The binder covers a surface of the DUF302 domain-containing protein from Bacteroidota where helices, strands and loops meet, mixing hydrophobic side chains with glycines, prolines and polar residues. The binder itself is a helical minibinder of 67 residues. All structures and effects on binding are computed rather than measured, and reflect how a prediction model judges the interface.

Target sequence: MKAKGVTIRKSKYAVKETIDRLQSFIEQHGATTYARINQQEEVNNTGGHLLPLEFILFGNPAAGGPIMKNNPLVALELPLKVIAWEDYNQKVWLAYNEGNYIEERYALPHQQGSPLYLDHVIDMILND

Starting design, the first running best: SEAAHQARKKVFVKAINFRLMANPPEDAEELLPVIREFLMDFVRNGAAEEADVDEAVEEVREAERAQ

Computed backbone of the complex, before any changes:
């Protein structure tokens, strides 16, 4: 499975624990969690069936707000989001949009220290 | 007011930490001046005072040195 501008990582943790670890880490580092949605639960509440799938929306408005100032279309990508899911082989995956993809799609200048890049954050929460 | 200053400083400390988390430098001094210039937009727009930004940068600098 792949999509343009999306990084996919394997997680050794269950879906809930993967997002728990991410949420805890980002909140310790100045982020606000705006939403967390358990899609499996939402589907199961209708009587349907879905394997574990969650996503989280988070950010920091003072860090990210000026990025949107010159191009409000960036608000389609902010706040930042990450998803995690379990596949039919019981493997757990995590995915997010690449910072360079967002910059190229919305014609944003690259800034040193840009908050759009999640690679390090994800490395931290997936490594014991 | 002092309460407003402390509230703005707290917001800026969080924003600095968020940017450092996303792009951790080997030395925080690589990014702190860059982040300061980014936050100075709030001062130029009248939303904050320069002291709010500078005190937040110094608070983060002190925390990084203590590690």
């Amino acid at each position: 499975m792949k999509a343009k501008g999306v990084t996919i990582r394997k997680s050794k943790y269950a879906v809930k624990e993967t997002i728990d670890r991410l949420q805890s880490f980002i909140e310790q580092h100045g982020a606000t969690t705006y939403a967390r949605i358990n899609q499996q639960e939402e589907v199961n509440n209708t009587g349907g069936h879905l394997l574990p799938l969650e996503f989280i929306l988070f950010g920091n408005p003072a860090a990210g707000g000026p990025i949107m100032k010159n191009n409000p279309l960036v608000a389609l990508e902010l706040p930042l989001k990450v998803i995690a899911w379990e596949d039919y082989n019981q493997k757990v995956w995590l995915a997010y949009n690449e910072g360079n993809y967002i910059e190229e799609r919305y014609a944003l200048p690259h800034q040193q220290g840009s908050p759009l890049y999640l690679d390090h954050v994800i490395d931290m929460i997936l490594n014991d | 007011s002092e309460a407003a200053h402390q509230a703005r400083k707290k917001v800026f400390v969080k924003a600095i930490n968020f940017r450092l988390m996303a792009n951790p430098p080997e030395d925080a001094e690589e990014l702190l001046p860059v982040i300061r210039e980014f936050l100075m937009d709030f001062v130029r727009n009248g939303a904050a005072e320069e002291a709010d930004v500078d005190e937040a940068v110094e608070e983060v600098r002190e925390a990084e040195r203590a590690q």

Trial 1 mutates binder phenylalanine 42 to leucine, which weakens predicted affinity for the target. Phe42, in helix 2, rests against target Ala62 and Pro66, whereas the leucine variant cannot be placed with confidence. The smaller side chain probably covers this nonpolar patch less well, and Phe42 stays.

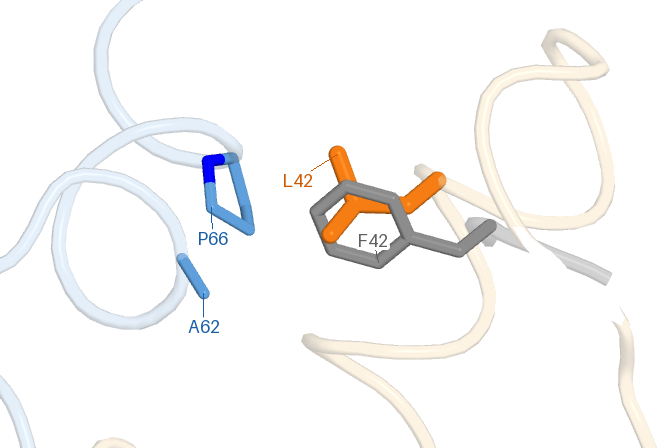
Phenylalanine 42 to leucine beside target Ala62 and Pro66, with the old side chain gray, the new one orange and target residues blue. Dashes in these pictures mark polar contacts in a single prediction; the text follows the consensus of the predictions, so the two can differ.

In trial 2, the predicted affinity conferred by methionine 21 to tyrosine, proline 24 to leucine and phenylalanine 38 to tyrosine falls far below that of the running best. Met21 ordinarily nestles among target Phe25, Ile26, His29 and Val121, while Pro24 meets target His120 and Phe38 meets target Gln111. No reliable pose emerges. A rigid tyrosine may fit poorly where flexible methionine sits, though its effect is not isolated.

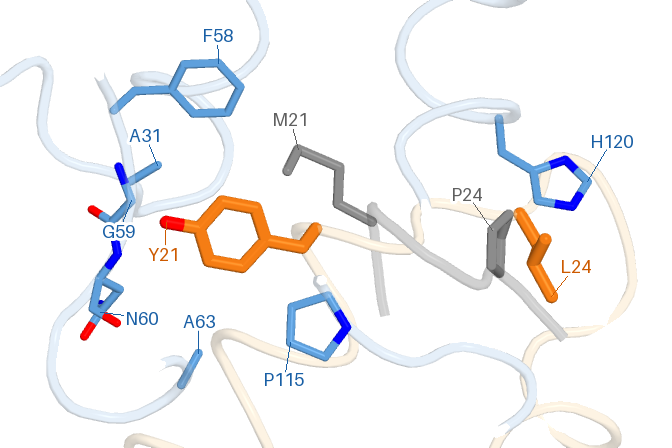
Methionine 21 to tyrosine and proline 24 to leucine, with target residues including Phe58, Pro115 and His120.

Following valine 34 to isoleucine in trial 3, the complex shows essentially unchanged predicted binding. Either side chain lies against target Gln112, so the extra carbon appears to add little, and valine is retained.

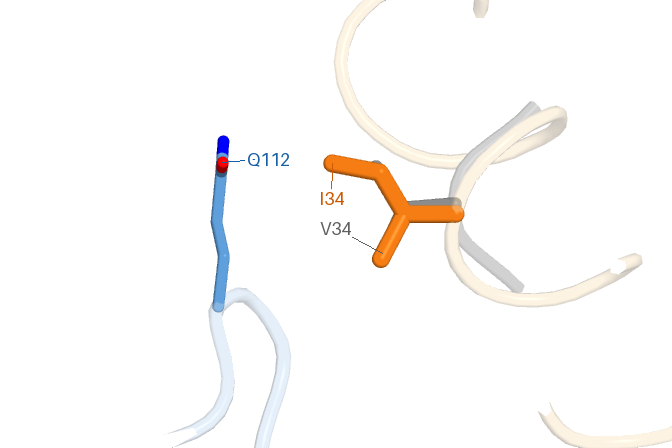
Valine 34 to isoleucine beside target Gln112.

Trial 4 pairs alanine 15 to asparagine with asparagine 17 to isoleucine: modelled binding deteriorates sharply versus the running best. In helix 1, Ala15 sits against target Ala62 and Ala63, and Asn17 only grazes target His29. The variant has no dependable placement, perhaps because asparagine crowds a space suited to a methyl group.

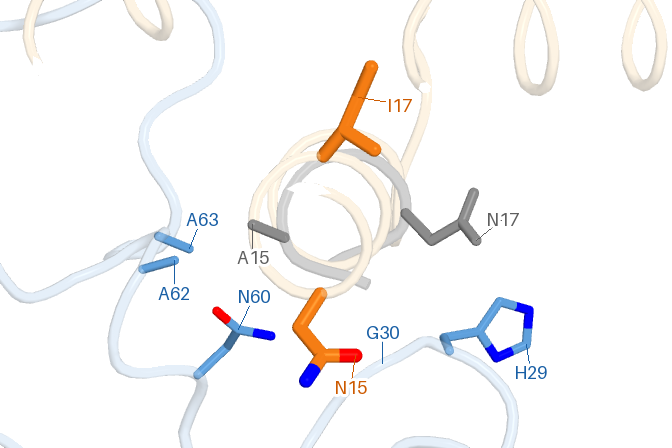
Alanine 15 to asparagine and asparagine 17 to isoleucine, overlaid on the earlier pose near target His29, Ala62 and Ala63.

If alanine 15 to tyrosine and methionine 21 to glutamine are introduced, as in trial 5, binding is predicted to weaken greatly. The complex cannot be modelled confidently. Either a bulky ring against target Ala62 and Ala63 or a polar amide in the hydrophobic site around target Phe25 could be responsible.

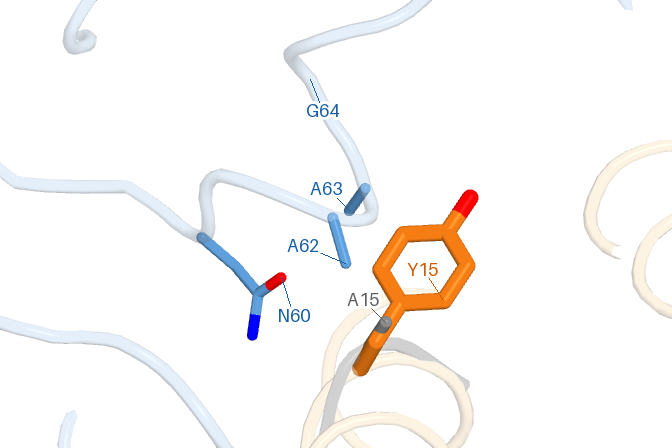
Alanine 15 to tyrosine, overlaid on the earlier pose near target Asn60, Ala62 and Ala63.

In trial 6, the binder with phenylalanine 18 to tyrosine and glutamate 30 to lysine is predicted to outbind the running best, and both mutations carry forward. Tyr18 keeps the backbone hydrogen bond to target His29 and the packing against target Ala31, Gly59, Asn60, Ala63 and Pro115, but not Leu80. Binder residue 30 only brushes target Gln112 in either form. Binder Asn23 and Pro24 also lose interactions, so the contacts do not explain the gain.

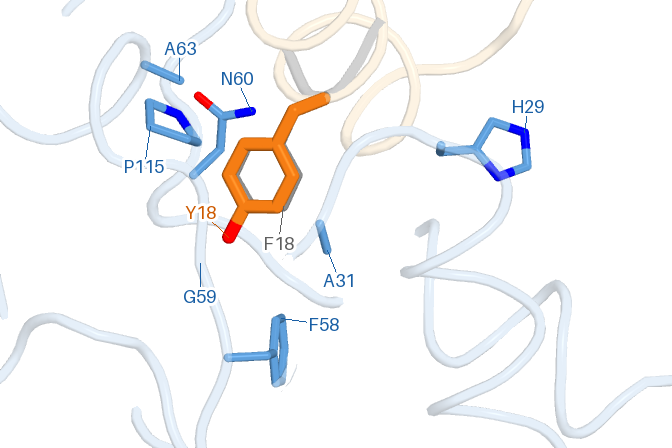
Phenylalanine 18 to tyrosine among target His29, Ala31, Gly59, Asn60 and Pro115.

Trial 7 reverts lysine 30 to glutamate, which lowers predicted affinity. Contact with target Gln112 remains marginal, and binder Asn23, Pro24 and Leu31 even regain packing. Because Tyr18 is unchanged, the comparison shows that Lys30 contributes, possibly through longer-range electrostatics, and it is kept.

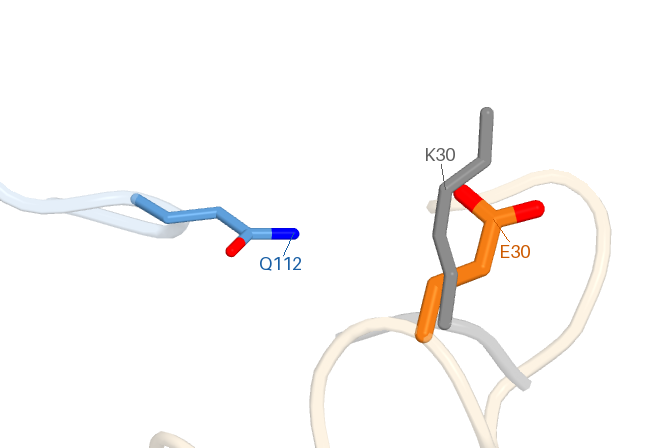
Lysine 30 to glutamate near target Gln112.

In trial 8, the computed affinity conferred by lysine 14 to leucine, alanine 15 to isoleucine and asparagine 17 to tyrosine trails that of the running best by a wide margin. Lys14 normally lies over target Gly30, but the variant finds no convincing pose. Crowding at binder position 15 is again plausible, although the other mutations may share the blame.

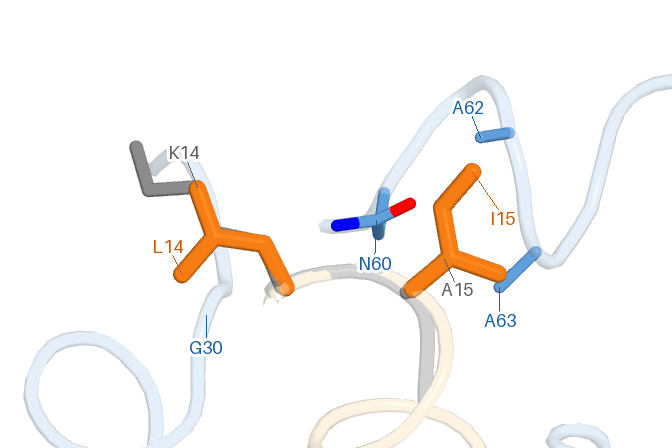
Lysine 14 to leucine and alanine 15 to isoleucine, overlaid on the earlier pose near target Gly30, Ala62 and Ala63.

Following tyrosine 18 to phenylalanine, leucine 31 to glutamine and phenylalanine 38 to arginine in trial 9, the complex shows severely impaired predicted binding. Phe18 preserves the tyrosine's contacts, Gln31 loosens the packing on target Gln112, and Arg38 engages target Gln111 more closely. Binder Ala15 loses its packing and Arg19 its hydrogen bond to target Ala63, suggesting that polar replacements in helix 2 may also unsettle helix 1.

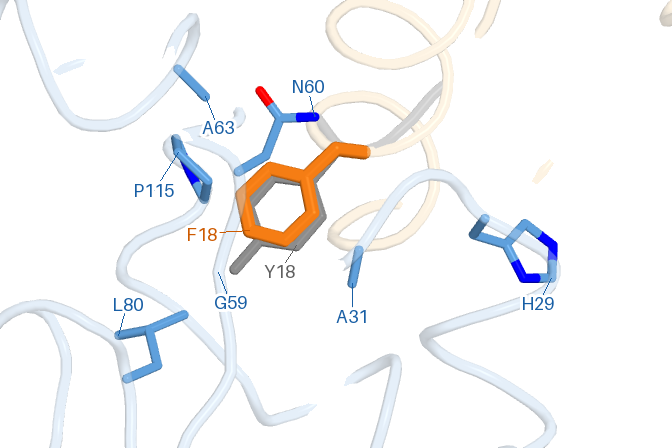
Tyrosine 18 to phenylalanine among target His29, Ala31, Leu80 and Pro115.

Trial 10 changes asparagine 45 to aspartate: predicted binding improves over the running best. Asn45 scarcely reaches target Lys69, whereas Asp45 forms a salt bridge with it. The gain likely comes from adding a complementary charge without adding bulk, and Asp45 carries forward.

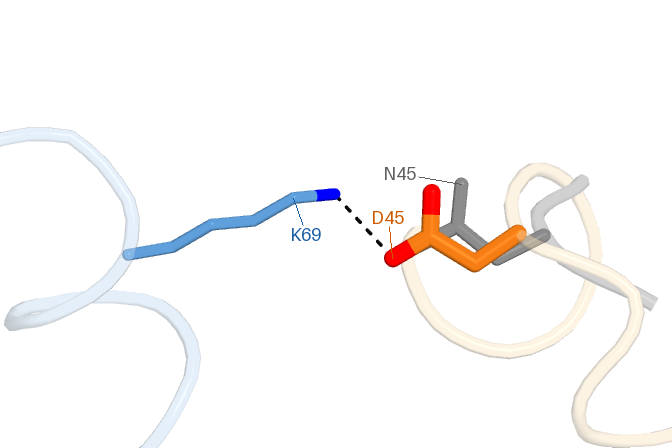
Asparagine 45 to aspartate beside target Lys69.

If valine 11 to threonine, arginine 19 to histidine and alanine 51 to glutamate are introduced, as in trial 11, binding is expected to stay about the same. His19 still lies against target Ala63 and Pro115, but trades arginine's hydrogen bonds to target Ala63 and Gln111 for one to the backbone of target Gly113, perhaps an even exchange. Binder positions 11 and 51 make little or no contact, and none of the mutations is kept.

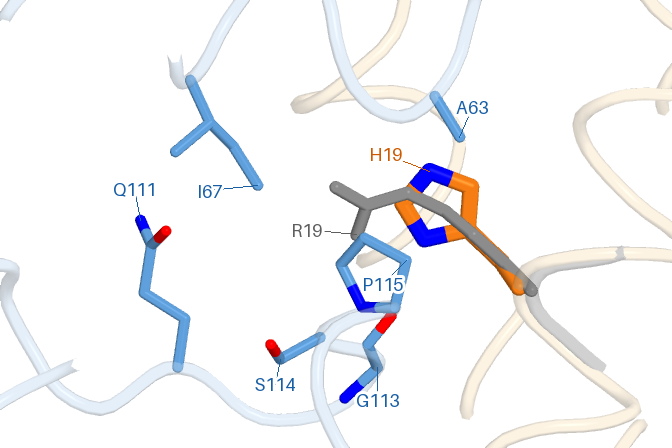
Arginine 19 to histidine near target Ala63, Gln111, Gly113 and Pro115.

In trial 12, the binder with valine 11 to leucine and leucine 31 to threonine underperforms the running best in predicted binding. Leu11 loses valine's faint contact with target Ala62, while Thr31 stays against target Gln112 and adds a hydrogen bond to it. That bond may not repay the loss of Leu31's larger nonpolar surface.

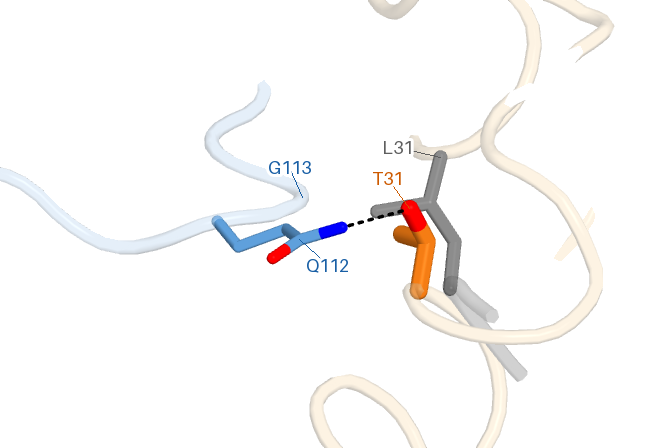
Leucine 31 to threonine beside target Gln112 and Gly113.

Trial 13 combines valine 11 to threonine, arginine 19 to histidine and aspartate 41 to glutamate, leaving predicted affinity about where it is. His19 again bonds to the backbone of target Gly113. Glu41 gives up aspartate's packing on target Pro66 but preserves the salt bridge to target Lys69, which may be why it is tolerated. The running best stands.

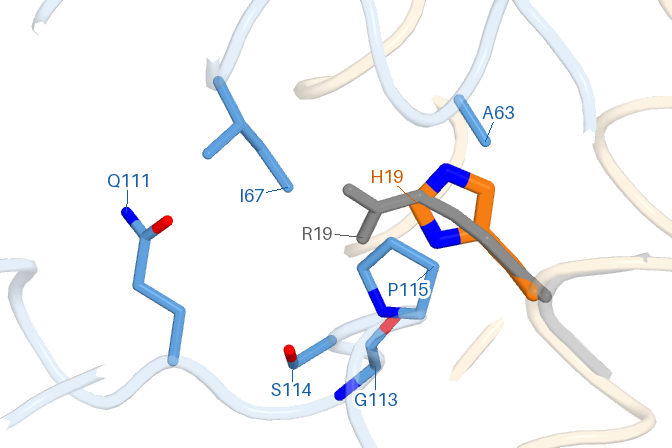
Arginine 19 to histidine with target Ala63, Ile67, Gly113 and Pro115.

In trial 14, the predicted affinity conferred by proline 24 to tyrosine, leucine 31 to phenylalanine and aspartate 41 to lysine lags far behind that of the running best. No trustworthy pose results. Lys41 replaces the salt-bridging acid with a charge that would be expected to repel target Lys69, and removing proline may also loosen the binder's loop.

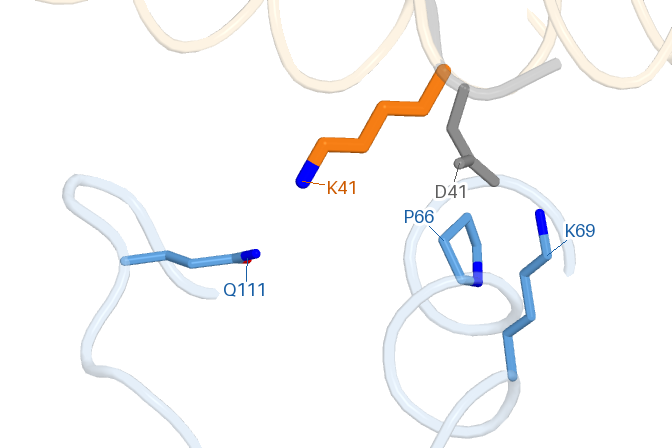
Aspartate 41 to lysine, overlaid on the earlier pose near target Pro66, Lys69 and Gln111.

Following lysine 14 to alanine, proline 24 to asparagine and leucine 31 to phenylalanine in trial 15, the complex shows much poorer modelled binding. Ala14 merely skims target Gly30, where lysine packs, yet Asn24 settles against target His120 and Phe31 against target Gln112 and Gly113. These contacts do not account for so large a loss.

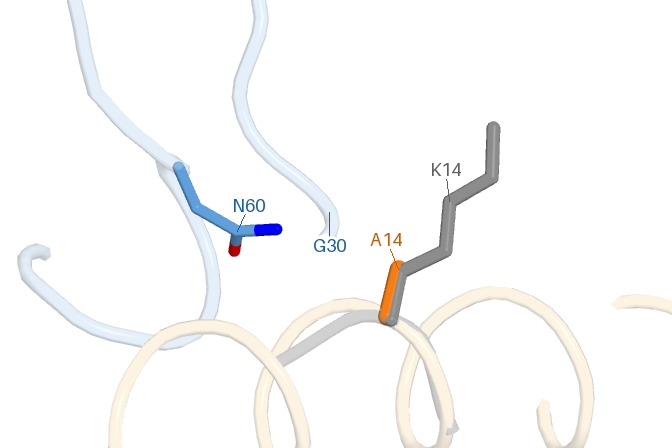
Lysine 14 to alanine beside target Gly30 and Asn60.

Trial 16 joins alanine 15 to aspartate with phenylalanine 42 to tryptophan: predicted binding deteriorates versus the running best. Asp15 remains against target Ala62 and Ala63, but Trp42 loses contact with target Pro66. Binder Arg19 also loses its hydrogen bond to target Ala63, and Asp41 its salt bridge to target Lys69, so the larger side chains may displace their neighbors.

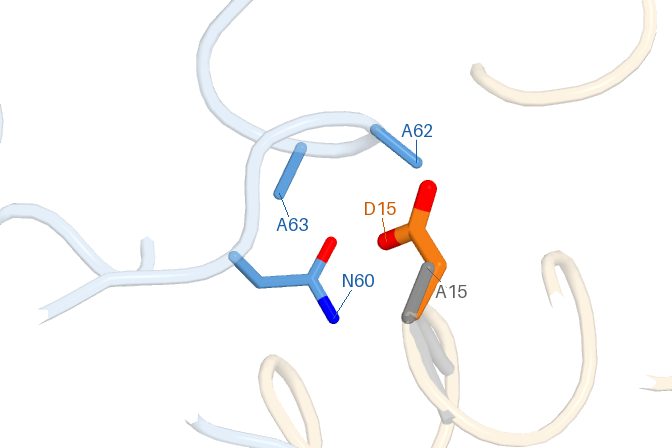
Alanine 15 to aspartate beside target Asn60, Ala62 and Ala63.

If alanine 15 to glutamine and arginine 19 to aspartate are introduced, as in trial 17, binding is expected to weaken drastically. The binder's placement becomes uncertain. Glutamine may crowd target Ala62 and Ala63, while a short, charged aspartate is unlikely to reproduce the packing of arginine or histidine on target Ala63 and Pro115.

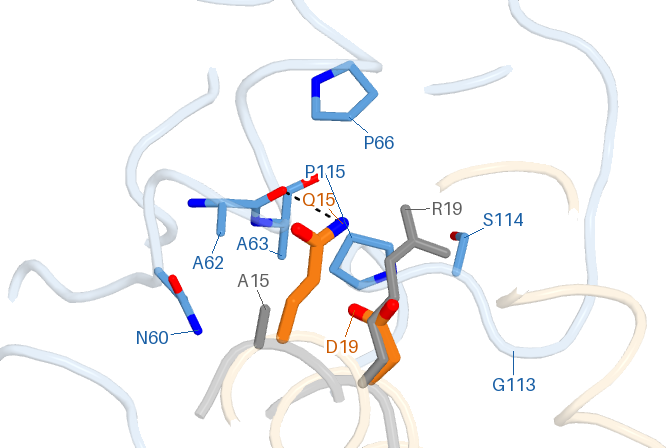
Arginine 19 to aspartate and alanine 15 to glutamine near target Ala62, Ala63 and Pro115.

In trial 18, the binder with arginine 19 to histidine, aspartate 27 to glutamate and aspartate 41 to glutamate is predicted to outbind the running best, and all three carry forward. His19 keeps arginine's packing without its hydrogen bonds, Glu41 keeps the bridge to target Lys69, and position 27 makes no lasting contact. Binder Ala15 loses its packing, but Tyr18 gains target Gly30, Ala22 gains target Pro115, and Asn23 bonds to the backbone of target Gly113. Only Val11 and Glu27 distinguish this variant from that of trial 13, and neither has contacts that explain the difference.

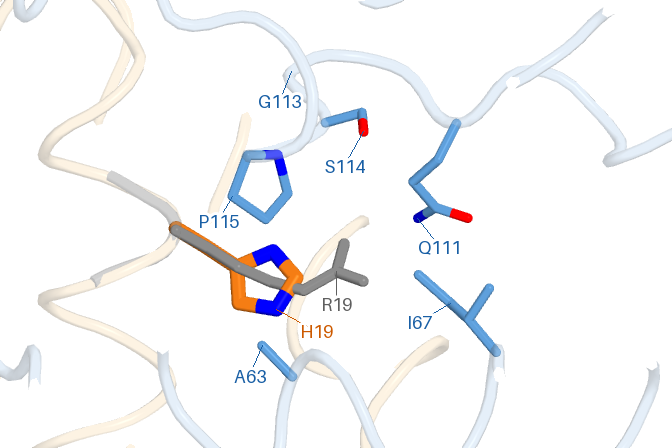
Arginine 19 to histidine amid target Ala63, Gln111, Gly113 and Pro115.

The design from trial 18 is the overall best, with predicted binding far better than at the start. It carries Tyr18, His19, Glu27, Lys30, Glu41 and Asp45.

Final sequence: SEAAHQARKKVFVKAINYHLMANPPEEAEKLLPVIREFLMEFVRDGAAEEADVDEAVEEVREAERAQ

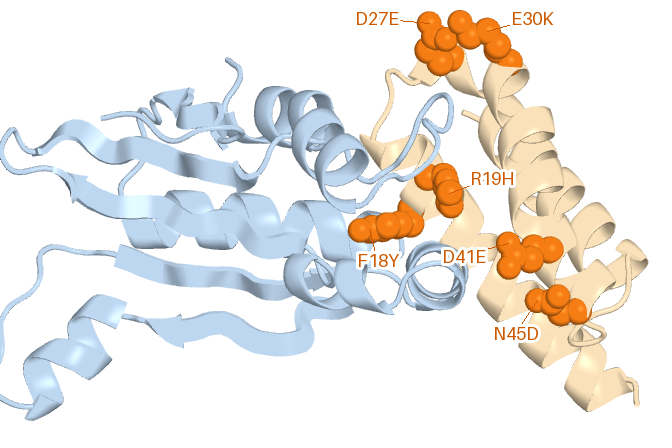
The final complex, with the target pale blue, the binder pale orange and side chains that differ from the start as orange spheres.

The predictions favor a binder anchored by helix 1, with an aromatic ring at position 18 and methionine at 21 against target Phe25, Ile26 and Val121. Arginine or histidine suits position 19, over target Ala63 and Pro115. In helix 2 they favor phenylalanine at 42 against target Ala62 and Pro66, acidic residues at 41 and 45 facing target Lys69, lysine over glutamate at 30, and valine or isoleucine at 34. Evidence from combined mutations, which is less certain, supports keeping Lys14, Pro24, Leu31 and Phe38, and avoiding anything larger than alanine at 15, an acid at 19 or a positive charge at 41.